A Nanobody Against Ferrous Iron Transport Protein A

The target is ferrous iron transport protein A from Spirochaetota, a small protein associated with bacterial uptake of ferrous iron; the chain used here may be one domain of it. The binder is a nanobody, a single antibody domain that reaches its target mainly through three loops, CDR1, CDR2 and CDR3. No binding was measured: the structures and the effects of every change are the output of a structure prediction model. Residues are numbered sequentially along each chain, not by an antibody scheme.

Target sequence: MSLEALEKGKRAVVARIEGGLYAREKLLELGVVPGVPVRKLQGGRNGTVLVEVLGSQVMIGHGLAAKVMLG

Starting nanobody sequence: DVQLVESGGGSVQAGGSLRLSCAASGKTSGILLMGWFRQAPGKEREGVAAGLTSIGKTYYADSVKGRFTVSLDNAENTVYLQMNSLKPEDTALYYCAAAVALDPYGDFGESKFYWGQGTQVTVSS

Co-folded model of the target and the binder:
């Protein structure tokens, strides 16, 4: 299940990142790497998701969120 | 594997300051980020502050912005948390955490997340 598919308000742990080096680098800059706990706060109007990671709230685009696999 | 050892916890009065430190040892060459989480009695563990080792970017919970400063010493594989203007609601067990790449020359899609044992911070009014 991806971060894009995660239900609003639910918590999960990142299992892996699917995608090329660019996607992985962008997600690392947001603190999103395997093992990091995340919580989905809301799905955006245009597929953007709002998540809590490392205590901070970050917006993740639809395409990147679909590449974050949860455990 | 990586071991994380926290120190610097203790008791202070409201308005006071503490500095936490956490040293990583073991296979530390792949550390991607280090940071701090906390858990108060009856509450879920929450992220407090973290930093990336490669680019110096830092992250803070809204509740601590302007009061806490995270910093990394990459040469010593150590993360610090300077905690100023402490409030009773900051009372918690503070955990050091690190994300470590399984292949430091490969992509960042595979990593492990390690936790320390925690250090207690108590802020009295």
């Amino acid at each position: 299940m991806s971060l894009e598919a995660l239900e609003k308000g639910k918590r999960a742990v990142v299992a892996r990142i699917e995608g090329g080096l660019y996607a992985r680098e962008k997600l690392l800059e947001l603190g999103v790497v395997p093992g990091v706990p995340v919580r989905k706060l809301q799905g955006g109007r245009n597929g953007t998701v709002l998540v809590e990671v490392l205590g901070s709230q970050v917006m993740i685009g639809h395409g990147l969120a679909a590449k974050v696999m949860l455990g | 594997d990586v071991q994380l050892v926290e120190s610097g916890g203790g008791s202070v009065q409201a308005g006071g300051s503490l500095r936490l430190s956490c040293a990583a040892s073991g296979k530390t060459s792949g550390i991607l980020l280090m940071g701090w989480f906390r858990q108060a009695p009856g509450k879920e563990r929450e992220g407090v502050a973290a930093g990336l080792t490669s680019i110096g970017k830092t992250y803070y919970a809204d509740s601590v912005k302007g009061r806490f400063t995270v910093s990394l010493d990459n040469a010593e594989n150590t993360v610090y948390l300077q905690m100023n203007s402490l409030k009773p609601e900051d009372t918690a067990l503070y955990y050091c955490a690190a994300a470590v790449a399984l292949d430091p020359y490969g992509d960042f899609g595979e990593s492990k997340f390690y936790w320390g044992q925690g250090t207690q911070v108590t802020v009295s009014s």

The site on the target combines a helix carrying R24, L28, E29 and L30, strand residues R11, G35, V36, P37 and S56, and loop residues P34, L54 and G55. Much of it is nonpolar, with charged residues around it. In the starting model, binder residues L32 and L52 rested on target L28, while binder L33, F37 and A50 met target L54. Binder F113 covered target G35, V36 and P37. Two salt bridges, binder E44 with target R11 and binder D107 with target R24, added charge pairing, and the side chain of binder S111 hydrogen-bonded to the backbone of target P34.

Step 1. The change was Y59->L in CDR2. Y59 lay against target L30, L54 and S56, and its side chain hydrogen-bonded to the backbone of E29. In the Y59->L variant, the predicted bond with the target was stronger than in the running best, here the starting design, and the change was carried forward. L59 kept only the contact with L54, while the side chain of binder K57 took up a hydrogen bond to the E29 backbone. A likely reason is that leucine suits nonpolar L54 while K57 makes up for the lost hydrogen bond.

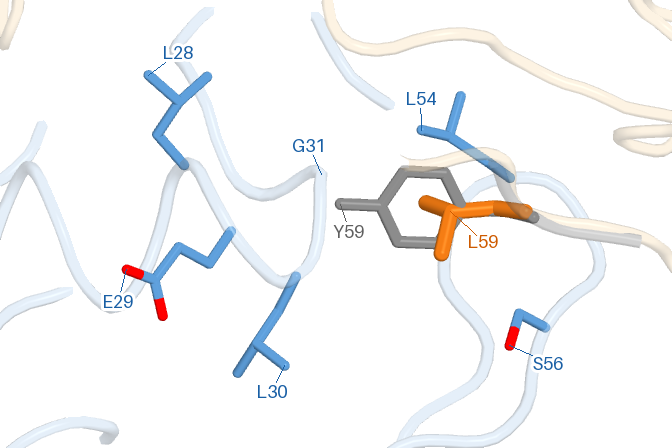
Close-up of Y59->L, with the old side chain in gray, the new one in orange and target residues, including E29, L30, L54 and S56, in blue. Only one of the repeated predictions is pictured each time, with dashes for its possible hydrogen bonds; the text goes by what most predictions agree on, which may be fewer bonds.

Step 2. The change was F113->T in CDR3. F113 was packed against target G35 and V36, a broad aromatic face on a nonpolar strand. The predicted affinity of the F113->T variant, set against the running best, came out far behind, and F113 was retained. The model gave no placement of T113 that could be trusted. Threonine is smaller and more polar, so it probably could not replace the nonpolar surface that phenylalanine supplied.

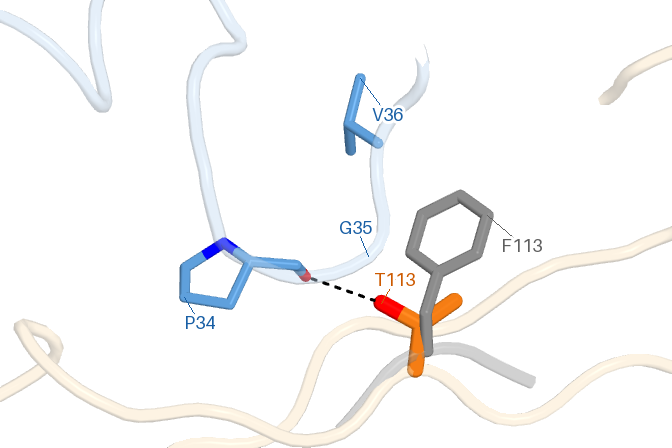
Close-up of F113->T beside target residues P34, G35 and V36.

Step 3. Three neighboring CDR3 residues changed together: E110->D, K112->Y and F113->M. E110 only grazed target P34, K112 had no lasting contact, and F113 covered G35 and V36. The combined variant's predicted binding to the target outperformed the running best, and all three changes were carried forward. M113 held the same two target residues, Y112 now brushed P34, and binder L33 gained contact with G31. Methionine is also large and nonpolar, which may be why it could stand in for phenylalanine, but the three changes were not tested apart and the gain cannot be assigned to one.

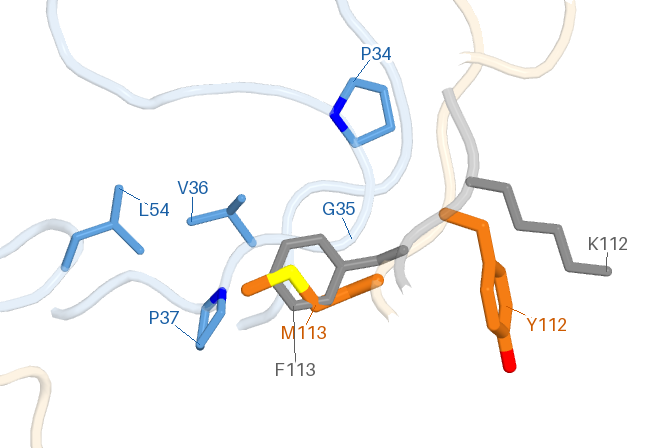
Close-up of F113->M and K112->Y beside target residues P34, G35, V36, P37 and L54.

Step 4. The change was D107->R in CDR3, which reversed the charge at that position. D107 lay against target R24 and formed a salt bridge with it. What was modeled here was D107->R, and it appeared to enhance predicted binding to the target; R107 joined the running best. The salt bridge was gone, and R107 did no more than skim target L21. Losing a charge pair would ordinarily be expected to cost something, and the contacts do not explain the gain.

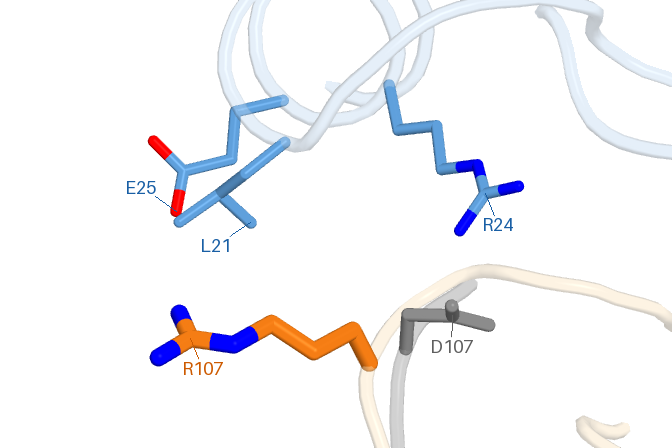
Close-up of D107->R beside target residues L21, R24 and E25.

Step 5. The change was G106->S, next to the new arginine in CDR3. G106 had no lasting contact with the target. For variant G106->S on the binder, predicted affinity was about matched to the running best, and G106 was kept. S106 made no lasting contact either, though nearby binder F108 now rested on target L21 and R24. Serine is small and sat away from the target, which probably left it little direct influence.

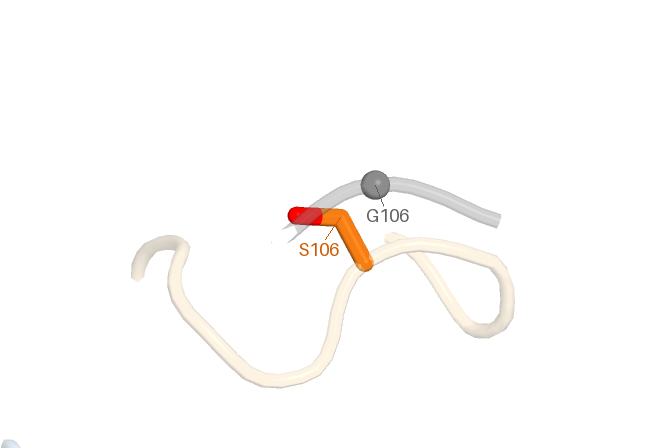
Close-up of G106->S, where no target residue is close enough to be drawn.

Step 6. Three changes came together: S54->E in CDR2, with G109->E and D110->G in CDR3. S54 lightly touched target L28, G109 brushed R24 and P34, and D110 brushed P34. Computed S54->E, G109->E and D110->G vs. the running best gave a predicted outcome negative for binding, and none was kept. E54 lost its touch on L28, E109 kept only a slight one on R24, and G110 stayed near P34. Binder F108 gained contact with R24. These small shifts do not show which change did the harm.

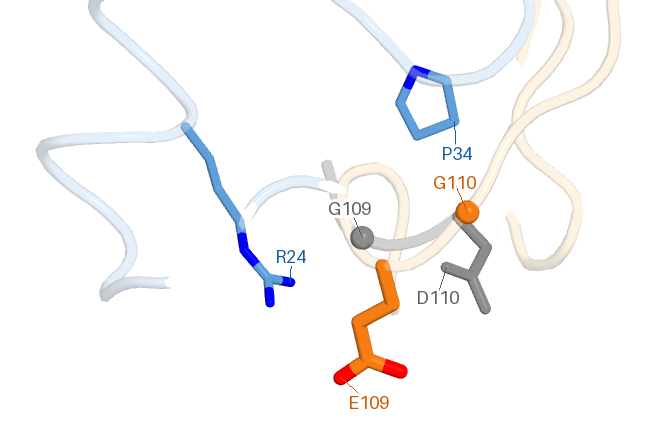
Close-up of G109->E and D110->G beside target residues R24 and P34.

Step 7. The change was L32->I in CDR1. In the running best, L32 was packed against target V33. In the L32->I variant, the predicted bond with the target was weaker than in the running best, and L32 stayed. I32 still met V33, but neighboring binder L33 lost its contact with G31. Leucine and isoleucine match in size and polarity and differ in branching, so side-chain shape may matter here; the contacts offer only a partial explanation.

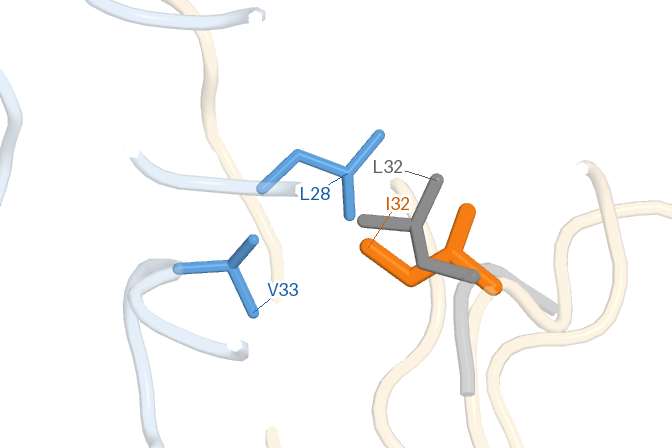
Close-up of L32->I beside target residues L28 and V33.

Step 8. The change was F108->Y in CDR3, which added a hydroxyl to an aromatic ring. F108 had only a light contact with target R24. The predicted affinity of the F108->Y variant, set against the running best, came out about even, and F108 was kept. Y108 touched R24 just as lightly. With so little contact before or after, the added hydroxyl probably had little to act on.

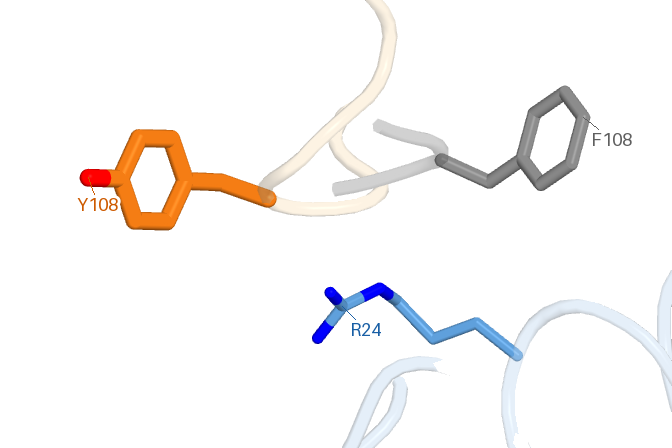
Close-up of F108->Y beside target residue R24, with the old binder laid onto the new pose.

Step 9. Three changes came together: K57->R and L59->Q in CDR2, and F108->Q in CDR3. The K57 side chain hydrogen-bonded to the backbone of target E29, L59 lay on L54, and F108 skimmed R24. The combined variant's predicted binding to the target underperformed the running best by a wide margin, and all three were dropped. R57 merely brushed E29. Q59 left L54, hydrogen-bonded through its side chain to the L30 backbone and rested on S56, while Q108 still skimmed R24. Exchanging a nonpolar contact for a polar one at 59 may have contributed, but the changes were not separated.

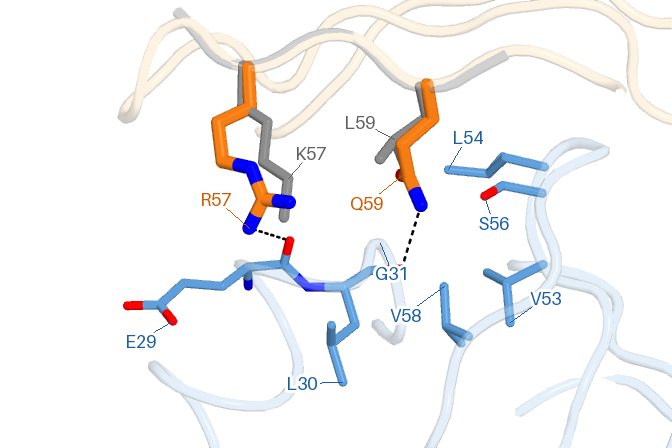
Close-up of L59->Q and K57->R beside target residues including E29, L30, L54 and S56.

Step 10. Three changes spanned all three loops: L33->A in CDR1, K57->L in CDR2 and G109->I in CDR3. L33 was packed on target G31 and L54, the K57 side chain hydrogen-bonded to the E29 backbone, and G109 touched R24 and P34 lightly. What was modeled here was the trio together, and it appeared to impair predicted binding severely; the running best stood. None of the three new residues could be placed reliably. Alanine offers less nonpolar surface than leucine, and leucine cannot make lysine's side-chain hydrogen bond, so either loss may have contributed.

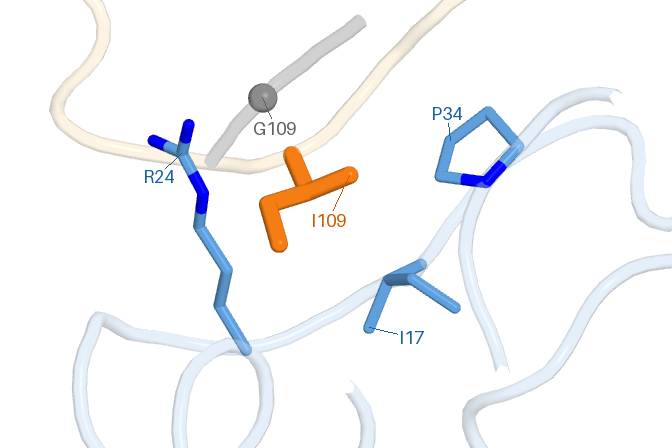
Close-up of G109->I beside target residues I17, R24 and P34.

Step 11. The change was L59->D in CDR2. L59 rested on target L54. For variant L59->D on the binder, predicted affinity was greatly decreased relative to the running best, and L59 remained. The model had no reliable placement for D59. A negative charge is a poor partner for a nonpolar leucine, which is the likely reason.

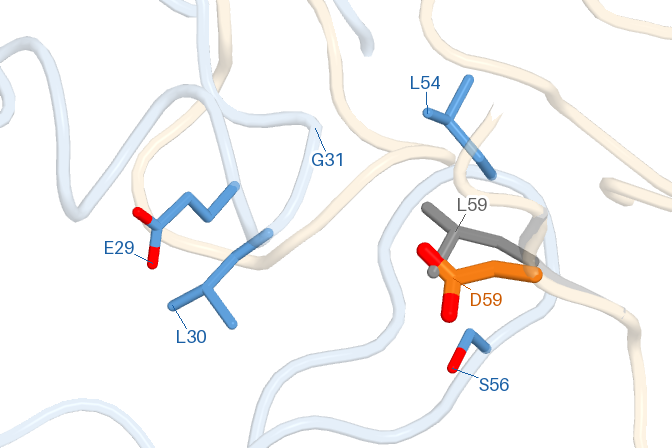
Close-up of L59->D, laid onto the earlier design's pose, beside target residues E29, L30, G31, L54 and S56.

Step 12. Three CDR3 changes came together: F108->Y, D110->E and S111->A. F108 skimmed target R24, D110 skimmed P34, and the S111 side chain hydrogen-bonded to the P34 backbone. Computed F108->Y, D110->E and S111->A vs. the running best gave a predicted outcome strongly negative for binding, and none was kept. A111 lay on P34 without the hydrogen bond. E110 reached toward A15 and R16, but binder L33 lost G31 and L54, and binder E44 lost its packing on R11. Alanine cannot make serine's side-chain hydrogen bond, a plausible part of the cost, though this trio alone cannot prove it.

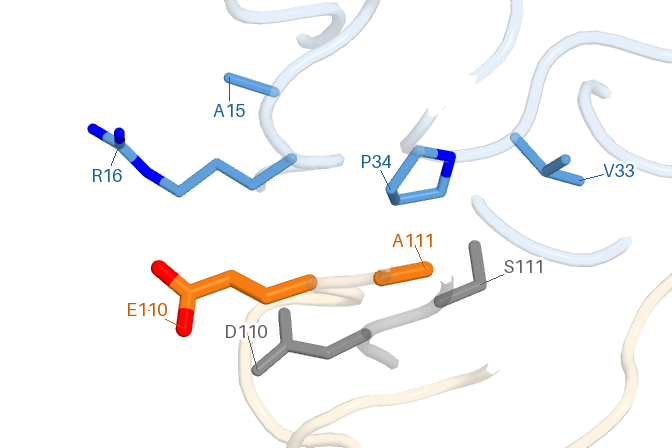
Close-up of S111->A and D110->E beside target residues A15, R16, V33 and P34.

Step 13. The change was S111->A alone. As before, the S111 side chain hydrogen-bonded to the backbone of target P34. In the S111->A variant, the predicted bond with the target was far weaker than in the running best, and S111 stayed. A111 rested on P34, binder L52 gained contact with L28, and binder L33 lost G31. This single change was enough for a large predicted loss, most likely because the hydrogen bond went unreplaced.

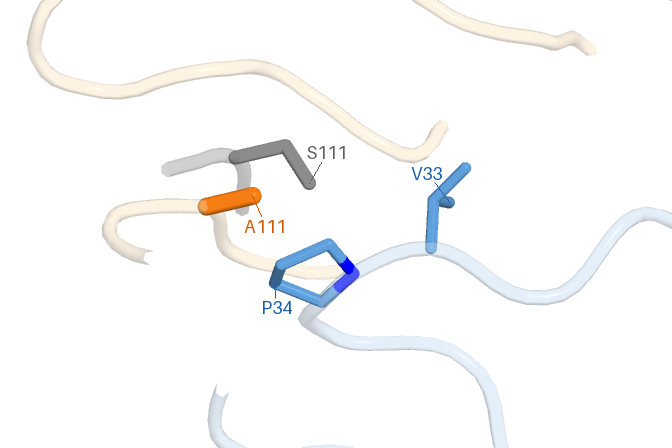
Close-up of S111->A beside target residues V33 and P34.

Step 14. Three CDR2 changes came together: S54->N, I55->L and L59->S. S54 grazed target L28, I55 was packed on E29, and L59 on L54. The predicted affinity of the combined variant, set against the running best, came out behind, and the changes were set aside. N54 and L55 kept their predecessors' contacts. S59 hydrogen-bonded through its side chain to the L54 backbone and also bonded to S56. The loss of leucine's nonpolar surface at 59 is a reasonable suspect, since the other contacts held, but it was not isolated.

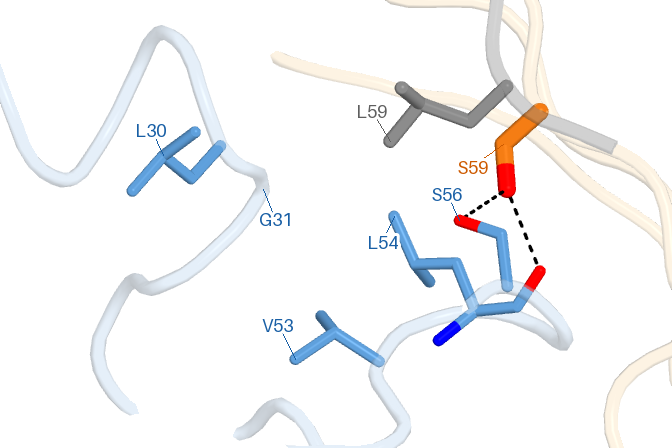
Close-up of L59->S beside target residues L30, G31, V53, L54 and S56.

Step 15. The change was L59->W in CDR2. L59 was in contact with target L54. The L59->W variant's predicted binding to the target underperformed the running best by a wide margin, and L59 was kept. W59 had no dependable placement in the model. Tryptophan is nonpolar over most of its surface but much larger than leucine, so its bulk was probably the problem.

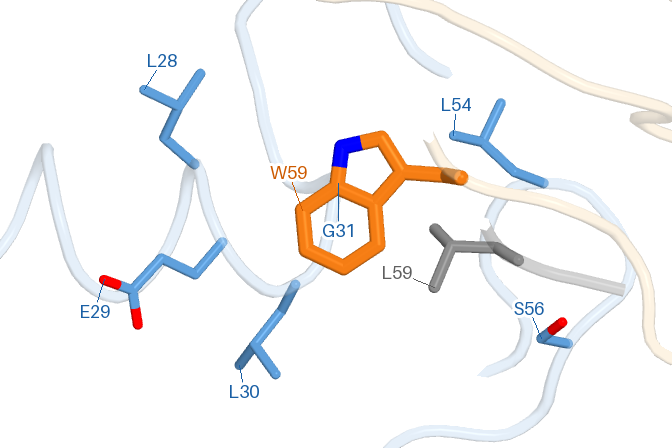
Close-up of L59->W beside target residues L28, E29, L30, G31, L54 and S56.

Step 16. Three CDR3 changes came together: A99->S, F108->Y and S111->G. A99 brushed target V33 and V36, F108 skimmed R24, and the S111 side chain hydrogen-bonded to the P34 backbone. What was modeled here was the three together, and they appeared to enhance predicted binding to the target; all were carried forward. S99 now rested on V33 and its side chain hydrogen-bonded to the P34 backbone, while G111 only grazed A15 and P34. Binder L33 moved from G31 and L54 to V33. The new serine probably made up for the hydrogen bond lost at 111. F108->Y had been neutral alone, but the contributions of the other two were not separated.

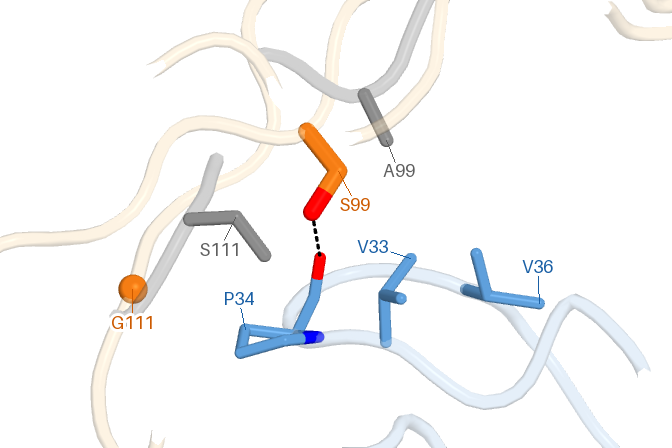
Close-up of S111->G and A99->S beside target residues V33, P34 and V36.

The overall best was therefore the design from step 16, carrying Y59->L, E110->D, K112->Y, F113->M, D107->R, A99->S, F108->Y and S111->G. It was predicted to bind far better than the starting design, with moderate confidence in its modeled interface.

Final nanobody sequence: DVQLVESGGGSVQAGGSLRLSCAASGKTSGILLMGWFRQAPGKEREGVAAGLTSIGKTLYADSVKGRFTVSLDNAENTVYLQMNSLKPEDTALYYCAASVALDPYGRYGDGYMYWGQGTQVTVSS

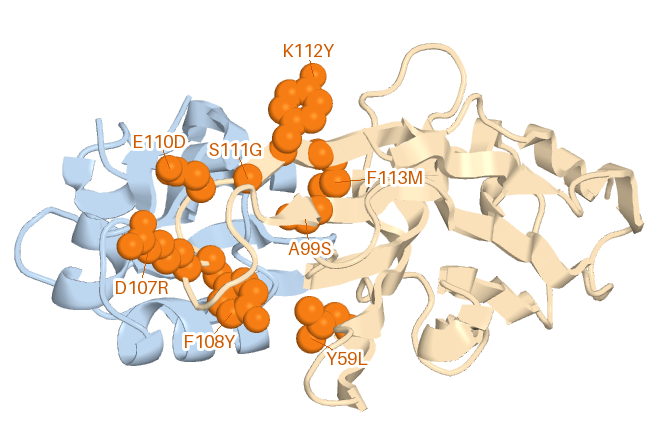
The whole final complex, with the target in pale blue, the binder in pale orange and the side chains that differ from the start as orange spheres.

What this target wants, as far as the predictions show, is a nonpolar core with a few well-placed polar contacts. They favor leucine at binder 32, against target V33, and a large nonpolar side chain at 113, against G35 and V36: phenylalanine and methionine both served, while threonine did not. At 59 they favor leucine, near L54. Tyrosine was workable, but aspartate and tryptophan were each strongly disfavored, and glutamine and serine appeared only in losing combinations. Leucine at 33 also looks valuable, though its replacement by alanine was tested only alongside other changes.

Among polar contacts, the predictions favor a serine side chain reaching the P34 backbone, from either 111 or 99; alanine at 111 with no substitute at 99 was costly. Lysine at 57, bonded to the E29 backbone, and glutamate at 44, paired with R11, recur in the final model, but neither was tested alone. Near R24, arginine at 107 was preferred to aspartate for reasons the contacts do not reveal, while 108 accepted phenylalanine or tyrosine equally. The predictions advise against putting charge or excess bulk at 59, trimming 113, or removing the bond to P34 without replacing it.